A loop proline on dihydrofolate reductase sat at the heart of the site studied here, ringed by side chains from the first helix of a 63-residue minibinder. Every structure and effect described below came from computational prediction, and none was measured.

The target sequence was: MNLIVNADKNWGIGKNNELLVHIPNDMKMFRQMTTGKVVVMGRKTLESFPNGMPLPKRTNIVLTHDKDYDAKGAIVVGSKEELLDELEEYKDEDIFIIGGESIYRMMLPYCDTAYVTRTDFAYDADTYFPDLDEMPEWKLVKESEEETYFDIEYQFLVYQK

The starting binder was: QKFSPKLLYQLLMLFMFYGEAFTEEELTEEFDKLAKKFGVDKSSVEFFFEKLDDEDFFYFFFR

Backbone model:
């Protein structure tokens, strides 16, 4: 299965439950890649969406220990085991882990592909994605040309095991 | 006054992910909720959405 992550120079992904930077072309790429597919997230990631609503036109799966959580139509699973059971209903290539930090770390062992939007700047972050460049099993297999959004330089990267 | 970065992100998400999936009434309701949550005028939020369809405005807005 896949991960999608927006990370800074130090693999920082967030501060106070918010992304470090919002890049319109990254949001467009995320939409294009996940439409008609399956997105897996923690409760805080769902709550970061407008009015806590699941993303339309895709299957939303939310991992939370709160049995009575109103996910507004998203599929709720209460444990890693329940999540893995639910994911058996879908093709591996159609599954995308979209965060946050705890969900990325929990699911990384089950993933073979990571789509990383990498910003060439180090923000003040309180959450991080594992440093794939320090993990020998993960290899950078594709990188885009460098792009700019105002004074922010970034690339789209693909890592594979 | 200008929208906060968080409000701008929420409005862009509504446009990009929800705009084609929701009825006009559903989308208007979500606009109202965001406007109230962030303490901004509803008409300012509506004006922002009307301009996002314009490709040139999109680049201007995110400069």
């Amino acid at each position: 299965m896949n991960l999608i992550v927006n990370a800074d120079k130090n693999w920082g992904i967030g501060k106070n439950n918010e992304l470090l930077v919002h890049i319109p072309n990254d949001m467009k790429m995320f939409r294009q890649m996940t439409t008609g597919k399956v997105v897996v997230m923690g409760r805080k990631t769902l709550e970061s969406f407008p009015n806590g609503m699941p993303l339309p036109k895709r299957t939303n799966i939310v991992l939370t220990h709160d049995k009575d959580y109103d996910a507004k139509g998203a599929i709720v699973v209460g444990s890693k085991e329940e999540l893995l059971d639910e994911l058996e209903e879908y093709k591996d290539e159609d599954i995308f882990i979209i965060g946050g930090e705890s969900i990325y770390r929990m699911m990384l062992p089950y993933c073979d592909t990571a789509y990383v939007t990498r910003t060439d700047f180090a923000y003040d972050a309180d959450t991080y994605f594992p440093d794939l460049d320090e993990m020998p099993e993960w290899k950078l297999v594709k990188e885009s040309e460098e792009e700019t959004y105002f004074d922010i330089e970034y690339q789209f990267l693909v890592y594979q095991k | 006054q200008k929208f906060s970065p968080k409000l701008l992100y929420q409005l862009l998400m509504l446009f990009m992910f929800y705009g084609e999936a929701f009825t006009e009434e559903e989308l208007t309701e979500e606009f109202d909720k965001l406007a109230k949550k962030f303490g901004v005028d509803k008409s300012s939020v509506e004006f922002f959405f009307e301009k996002l369809d314009d490709e040139d405005f999109f680049y201007f807005f995110f400069r």

That proline, target Pro50, touched binder Gln10, Met13, Leu14 and Tyr18. The binder's second helix lay against target Asn51 and Met53, while its C-terminal region reached target Pro24 and Tyr149. Each round mutated the working design, the best binder up to that point.

## Round 1: positions 20 and 30

Glutamate 20 to aspartate with glutamate 30 to glutamine improved predicted binding over the starting design. In the first helix, the shorter Asp20 kept the salt bridge to target Lys57. In the second, the neutral Gln30 still hydrogen-bonded to target Asn51 and rested on Met53, although a backbone hydrogen bond to Asn51 disappeared. These contacts did not explain the gain. Both mutations were carried forward.

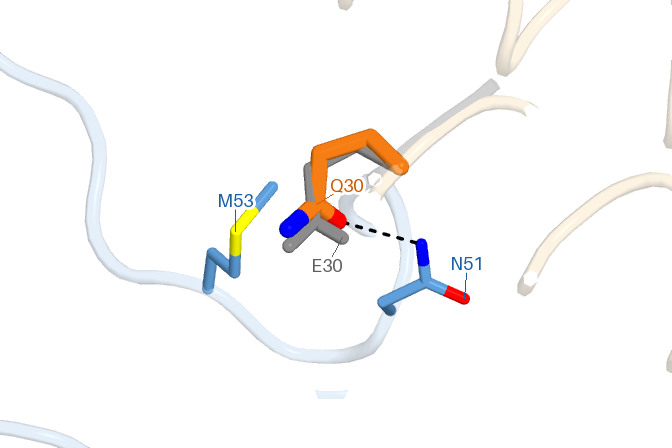
Glutamate 30 to glutamine beside target Asn51 and Met53, with the old side chain gray, the new one orange and target residues blue. These views use one predicted model apiece and draw its polar contacts as dashes; the discussion ignores those that don't recur across predictions.

## Round 2: positions 18 and 63

According to the structural model, tyrosine 18 to glutamate with arginine 63 to tyrosine greatly decreased binding. Binder Tyr18 had lain against target Pro50 and the loop from Met53 to Pro56, hydrogen-bonding to its backbone, while the terminal Arg63 had touched target Phe150. The variant could not be placed reliably. A charged glutamate probably suited that largely nonpolar loop poorly, though the two effects were not separated. Neither mutation was kept.

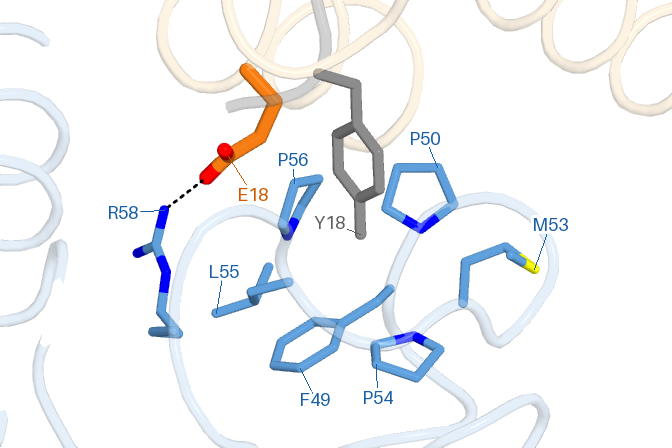
Tyrosine 18 to glutamate among target Pro50, Met53, Pro54, Leu55 and Pro56.

## Round 3: positions 5 and 10

With proline 5 changed to arginine and glutamine 10 to asparagine, the binder was predicted to bind better. Pro5, early in the first helix, had made no lasting contact, whereas Arg5 formed a salt bridge with target Glu18 as binder Lys6 lost its own. Asn10 preserved the contact with target Pro50 and the hydrogen bond to the Ser48 backbone. Elsewhere, binder Tyr59 met target Tyr149, and binder Tyr9 left target Met27. Either the new charge pairing or the shorter amide may have helped, and both entered the working design.

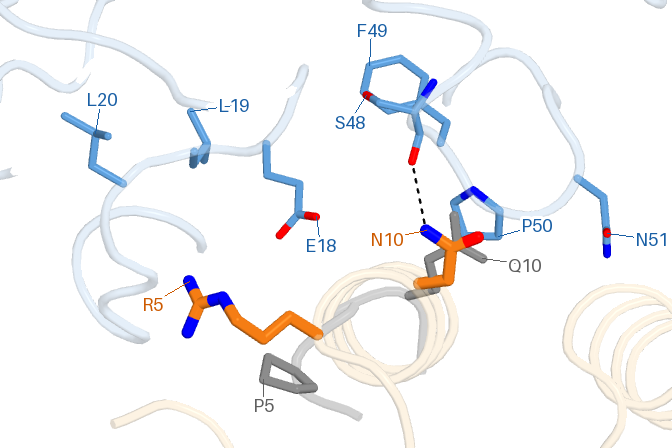
Proline 5 to arginine and glutamine 10 to asparagine, with target Glu18, Ser48 and Pro50.

## Round 4: positions 30 and 55

Predicted binding deteriorated sharply on mutating glutamine 30 to phenylalanine and glutamate 55 to tryptophan. Gln30 had hydrogen-bonded to target Asn51 and touched Met53, while Glu55, in the fourth helix, had no stable partner. No dependable arrangement of the complex emerged. Phenylalanine cannot supply the amide's hydrogen bond, which may have mattered, as may the bulk of either ring. The pair was discarded.

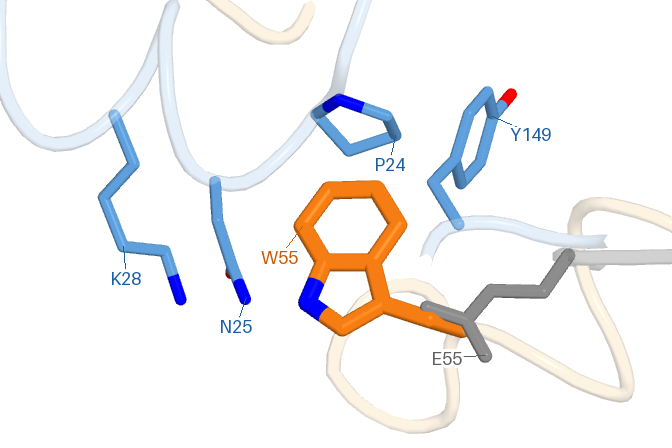
Glutamate 55 to tryptophan, with target Pro24, Asn25, Lys28 and Tyr149.

## Round 5: positions 14 and 21

The model indicated that leucine 14 to alanine with alanine 21 to valine weakened binding severely. In the first helix, Leu14 had covered target Pro50 and Ala21 had sat against target Pro56. The variant's position on the target was uncertain. Lost hydrophobic cover at one proline or crowding by a branched side chain at the other could have been responsible. The working design stood.

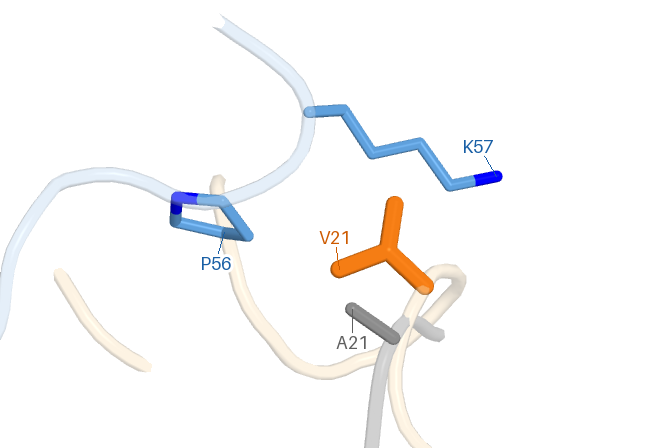
Alanine 21 to valine beside target Pro56 and Lys57.

## Round 6: positions 13 and 30

Carrying methionine 13 to leucine and glutamine 30 to histidine, the binder was expected to bind worse. Like methionine, Leu13 touched target Met27, Phe49 and Pro50, and His30 retained the contacts with target Asn51 and Met53. Binder Tyr9 also reached target Leu19. The contacts thus gave no clear cause, although the flexible, unbranched originals may have fitted more closely. Both mutations were dropped.

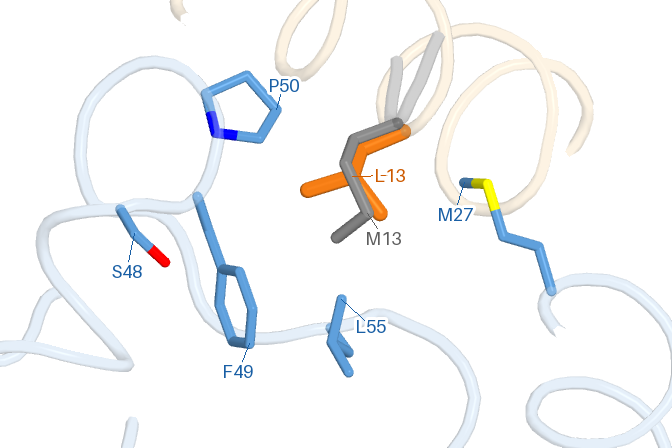
Methionine 13 to leucine among target Met27, Phe49 and Pro50.

## Round 7: positions 55 and 63

Computed binding held about steady after glutamate 55 to lysine and arginine 63 to glutamine. Position 55 found no lasting partner with either charge. Gln63 touched target Phe150, which Arg63 did not consistently do in the working design. The salt bridge to target Glu18 passed from binder Arg5 back to Lys6, and binder Tyr9 regained target Met27. These shifts apparently mattered little or cancelled, and neither mutation was retained.

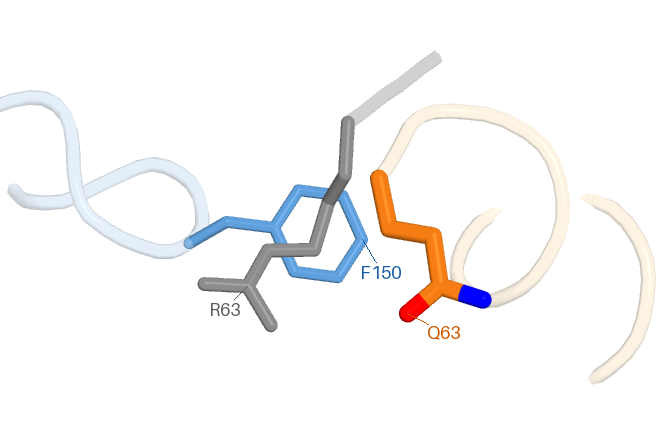
Arginine 63 to glutamine near target Phe150, with the old binder laid onto the new pose.

## Round 8: positions 55 and 62

In the structural model, glutamate 55 to tyrosine with phenylalanine 62 to tyrosine left binding essentially unaffected. The previously unengaged position 55 now touched target Pro24 and made a backbone hydrogen bond to Tyr149. In the binder's tail, Tyr62 added a hydrogen bond to the existing contact with target His22. Binder Asp56 reached target Phe150, and binder Phe58 exchanged target Pro24 for His22. The added polar contacts perhaps only repaid the cost of displacing water. The pair was not adopted.

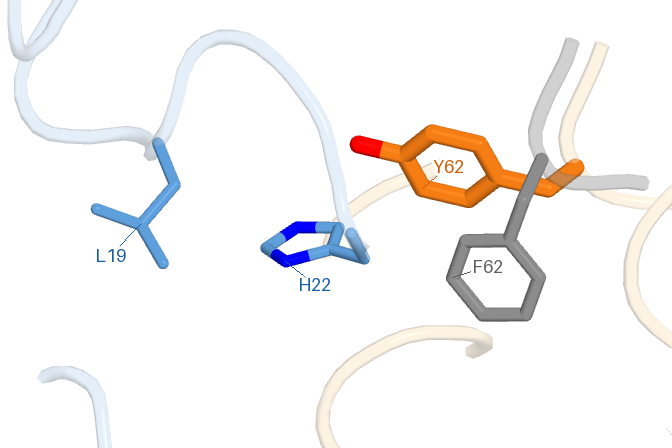
Phenylalanine 62 to tyrosine beside target Leu19 and His22.

## Round 9: positions 20 and 63

With aspartate 20 returned to glutamate and arginine 63 changed to serine, the binder was predicted to bind less well. Glu20 still paired with target Lys57, and Ser63 gained a contact with target Phe150. Together with round 1, this suggested that the shorter acid was the better fit, although neither round changed position 20 alone. Asp20 and Arg63 stayed.

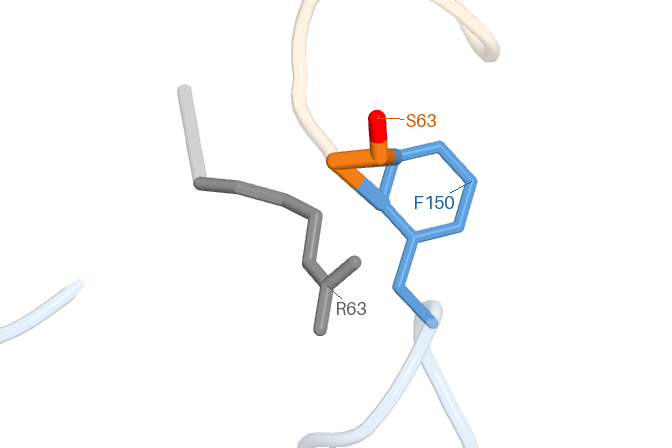
Arginine 63 to serine near target Phe150, with the old binder superimposed on the new pose.

## Round 10: positions 5 and 34

Arginine 5 to leucine with leucine 34 to aspartate sent predicted binding far below that of the working design. Arg5 had paired with target Glu18, and Leu34, in the second helix, had leaned on target Asn51. The model found no trustworthy placement. Leucine cannot form a salt bridge, and aspartate brings charge and a poor helix former to a nonpolar position, so either could have done harm. Both were rejected.

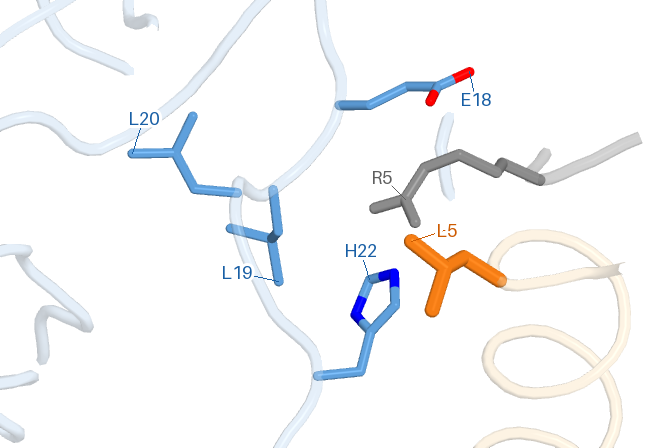
Arginine 5 to leucine, with target Glu18, Leu19, Leu20 and His22.

## Round 11: positions 8 and 60

According to the model, leucine 8 to lysine with phenylalanine 60 to tyrosine increased binding. Position 8, in the first helix, had no persistent target contact before or after. In the fourth helix, Tyr60 met target Phe150, where Phe60 had lacked a regular partner. Binder Tyr9 and Phe62 also gained contacts with target Met27 and Pro24, respectively. The added packing may have helped, but an indirect effect of Lys8 remained possible. Both mutations were carried forward.

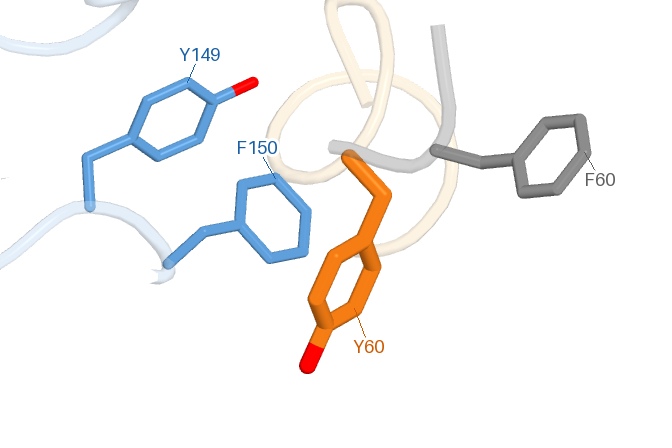
Phenylalanine 60 to tyrosine near target Tyr149 and Phe150, with the old binder laid onto the new pose.

## Round 12: positions 60 and 61

With tyrosine 60 to arginine and phenylalanine 61 to isoleucine in place, the binder was expected to bind better. Arg60 stayed against target Phe150. In the tail, Phe61 had only grazed target Tyr149, and Ile61 lightly brushed both Tyr149 and Pro24. Arginine's positive charge can interact favorably with an aromatic face, a possible explanation that the nearly unchanged contacts could not confirm. Both mutations joined the working design.

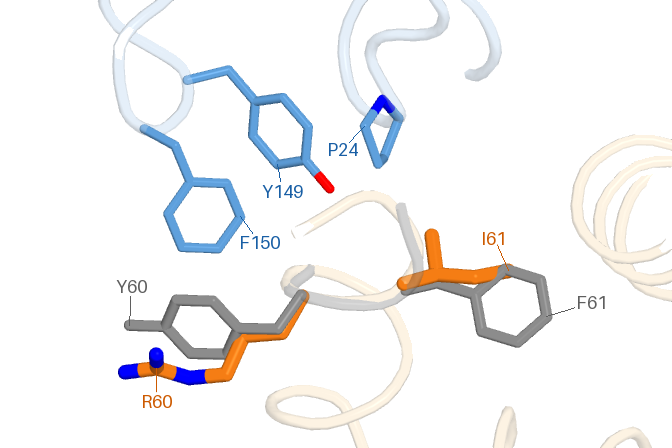
Tyrosine 60 to arginine and phenylalanine 61 to isoleucine, with target Pro24, Tyr149 and Phe150.

## Round 13: positions 61 and 63

Isoleucine 61 to valine with arginine 63 to glutamate kept predicted binding roughly level. Val61 remained at the fringe of target Pro24 and Tyr149. Glu63 touched target Phe150, as Arg63 by now did, and binder Tyr59 also reached that ring. Tolerance of a charge reversal suggested that the terminal contact depended little on charge. The working design was unchanged.

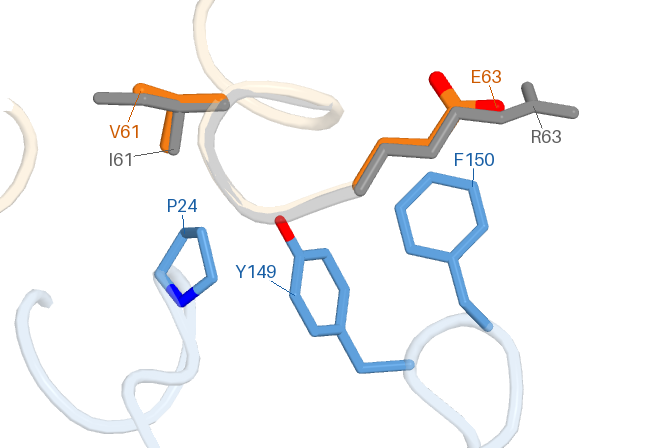
Isoleucine 61 to valine and arginine 63 to glutamate, with target Pro24, Tyr149 and Phe150.

## Round 14: positions 10 and 34

In the model, asparagine 10 to lysine with leucine 34 to phenylalanine greatly reduced binding. Asn10 had rested on target Pro50, whereas Lys10 hydrogen-bonded to the Ser48 backbone instead. Position 34 switched from target Asn51 to Pro50. Binder Phe17 gained target Met27, while binder Phe58 lost target Lys28. The larger side chains may have disturbed the fit around the proline, and neither was kept.

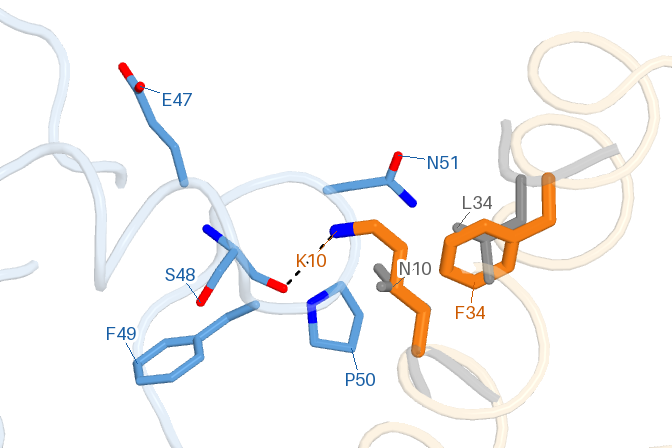
Asparagine 10 to lysine and leucine 34 to phenylalanine around target Ser48, Pro50 and Asn51.

## Round 15: positions 14 and 63

Bearing leucine 14 to aspartate and arginine 63 to tyrosine, the binder was predicted to bind far worse. Leu14 had contacted target Pro50 and Arg63 target Phe150, but the variant had no reliable bound geometry. A carboxylate against proline would probably be costly, consistent with the decline when Leu14 was replaced in round 5. However, Tyr63 had also accompanied the decline in round 2 and could have contributed. Both were discarded.

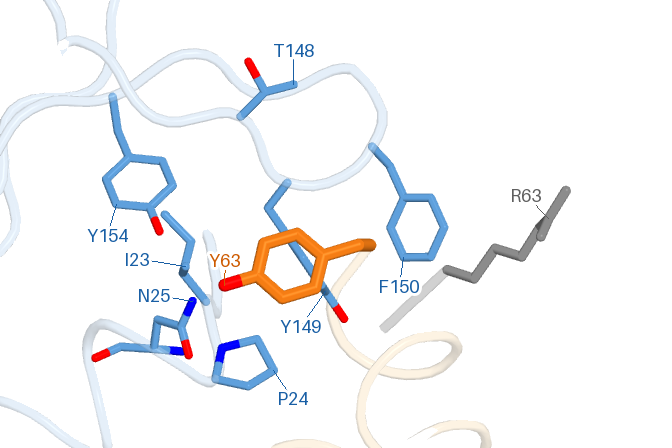
Arginine 63 to tyrosine near target Pro24, Tyr149 and Phe150, with the variant laid onto the earlier design's pose.

## Round 16: positions 30 and 59

Modelled binding fell steeply with glutamine 30 to arginine and tyrosine 59 to phenylalanine. Arg30 still touched target Met53 but lost the hydrogen bond to Asn51. In the fourth helix, Phe59 kept a backbone hydrogen bond to target Tyr149 but no longer packed against it and, lacking the hydroxyl, lost the bond to the Thr148 backbone. Binder Phe62 also lost its packing against target Pro24 and Tyr149. Losses in either region could have explained the result, and the pair was rejected.

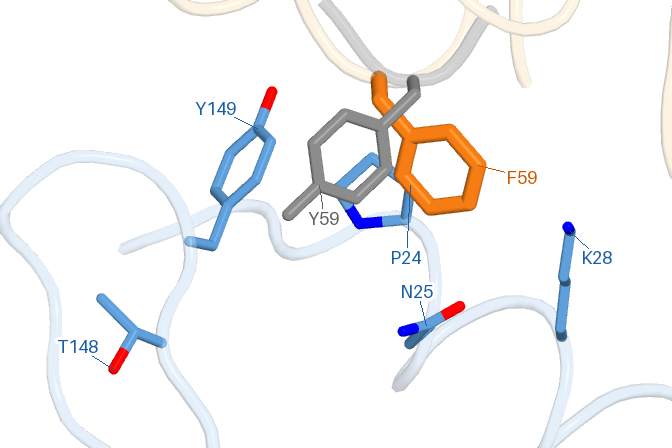
Tyrosine 59 to phenylalanine, with target Pro24, Thr148 and Tyr149.

## The resulting design

The best design emerged from round 12 and was predicted to bind far better than the start, with a confidently modelled interface. It carried the new residues Arg5, Lys8, Asn10, Asp20, Gln30, Arg60 and Ile61.

Its sequence was: QKFSRKLKYNLLMLFMFYGDAFTEEELTEQFDKLAKKFGVDKSSVEFFFEKLDDEDFFYRIFR

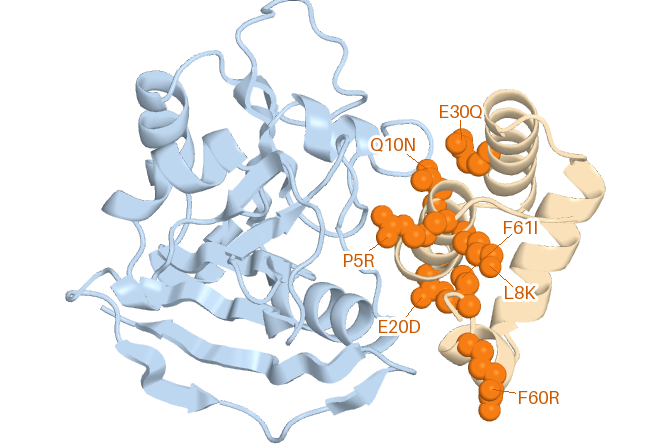
The final complex, with the target pale blue, the binder pale orange and side chains that differ from the start as orange spheres.

Because mutations came in pairs, preferences at single positions remained inferences. The predictions favored a hydrophobic face on the first helix, with binder Met13, Leu14 and Tyr18 around target Pro50 and a small Ala21 against target Pro56. Binder Tyr9, Leu12, Met16 and Phe17, never varied, extended this face to the target helix bearing Met27 and Arg31. At its margins, the favored residues were an arginine at position 5 for target Glu18, a compact amide at 10 beside target Pro50, a short acid at 20 for target Lys57, and glutamine at 30 with leucine at 34 for target Asn51. In a second patch, binder Phe58, Tyr59, Arg60 and Phe62 met the surface formed by target Pro24, Tyr149 and Phe150.

The predictions disfavored pairs that put acids at binder positions 14, 18 or 34, enlarged positions 10 and 34 together, replaced Gln30, or removed the Tyr59 hydroxyl. Positions 55 and 63 tolerated several substitutions without benefit, although tryptophan at 55 and tyrosine at 63 appeared only in designs predicted to bind much worse.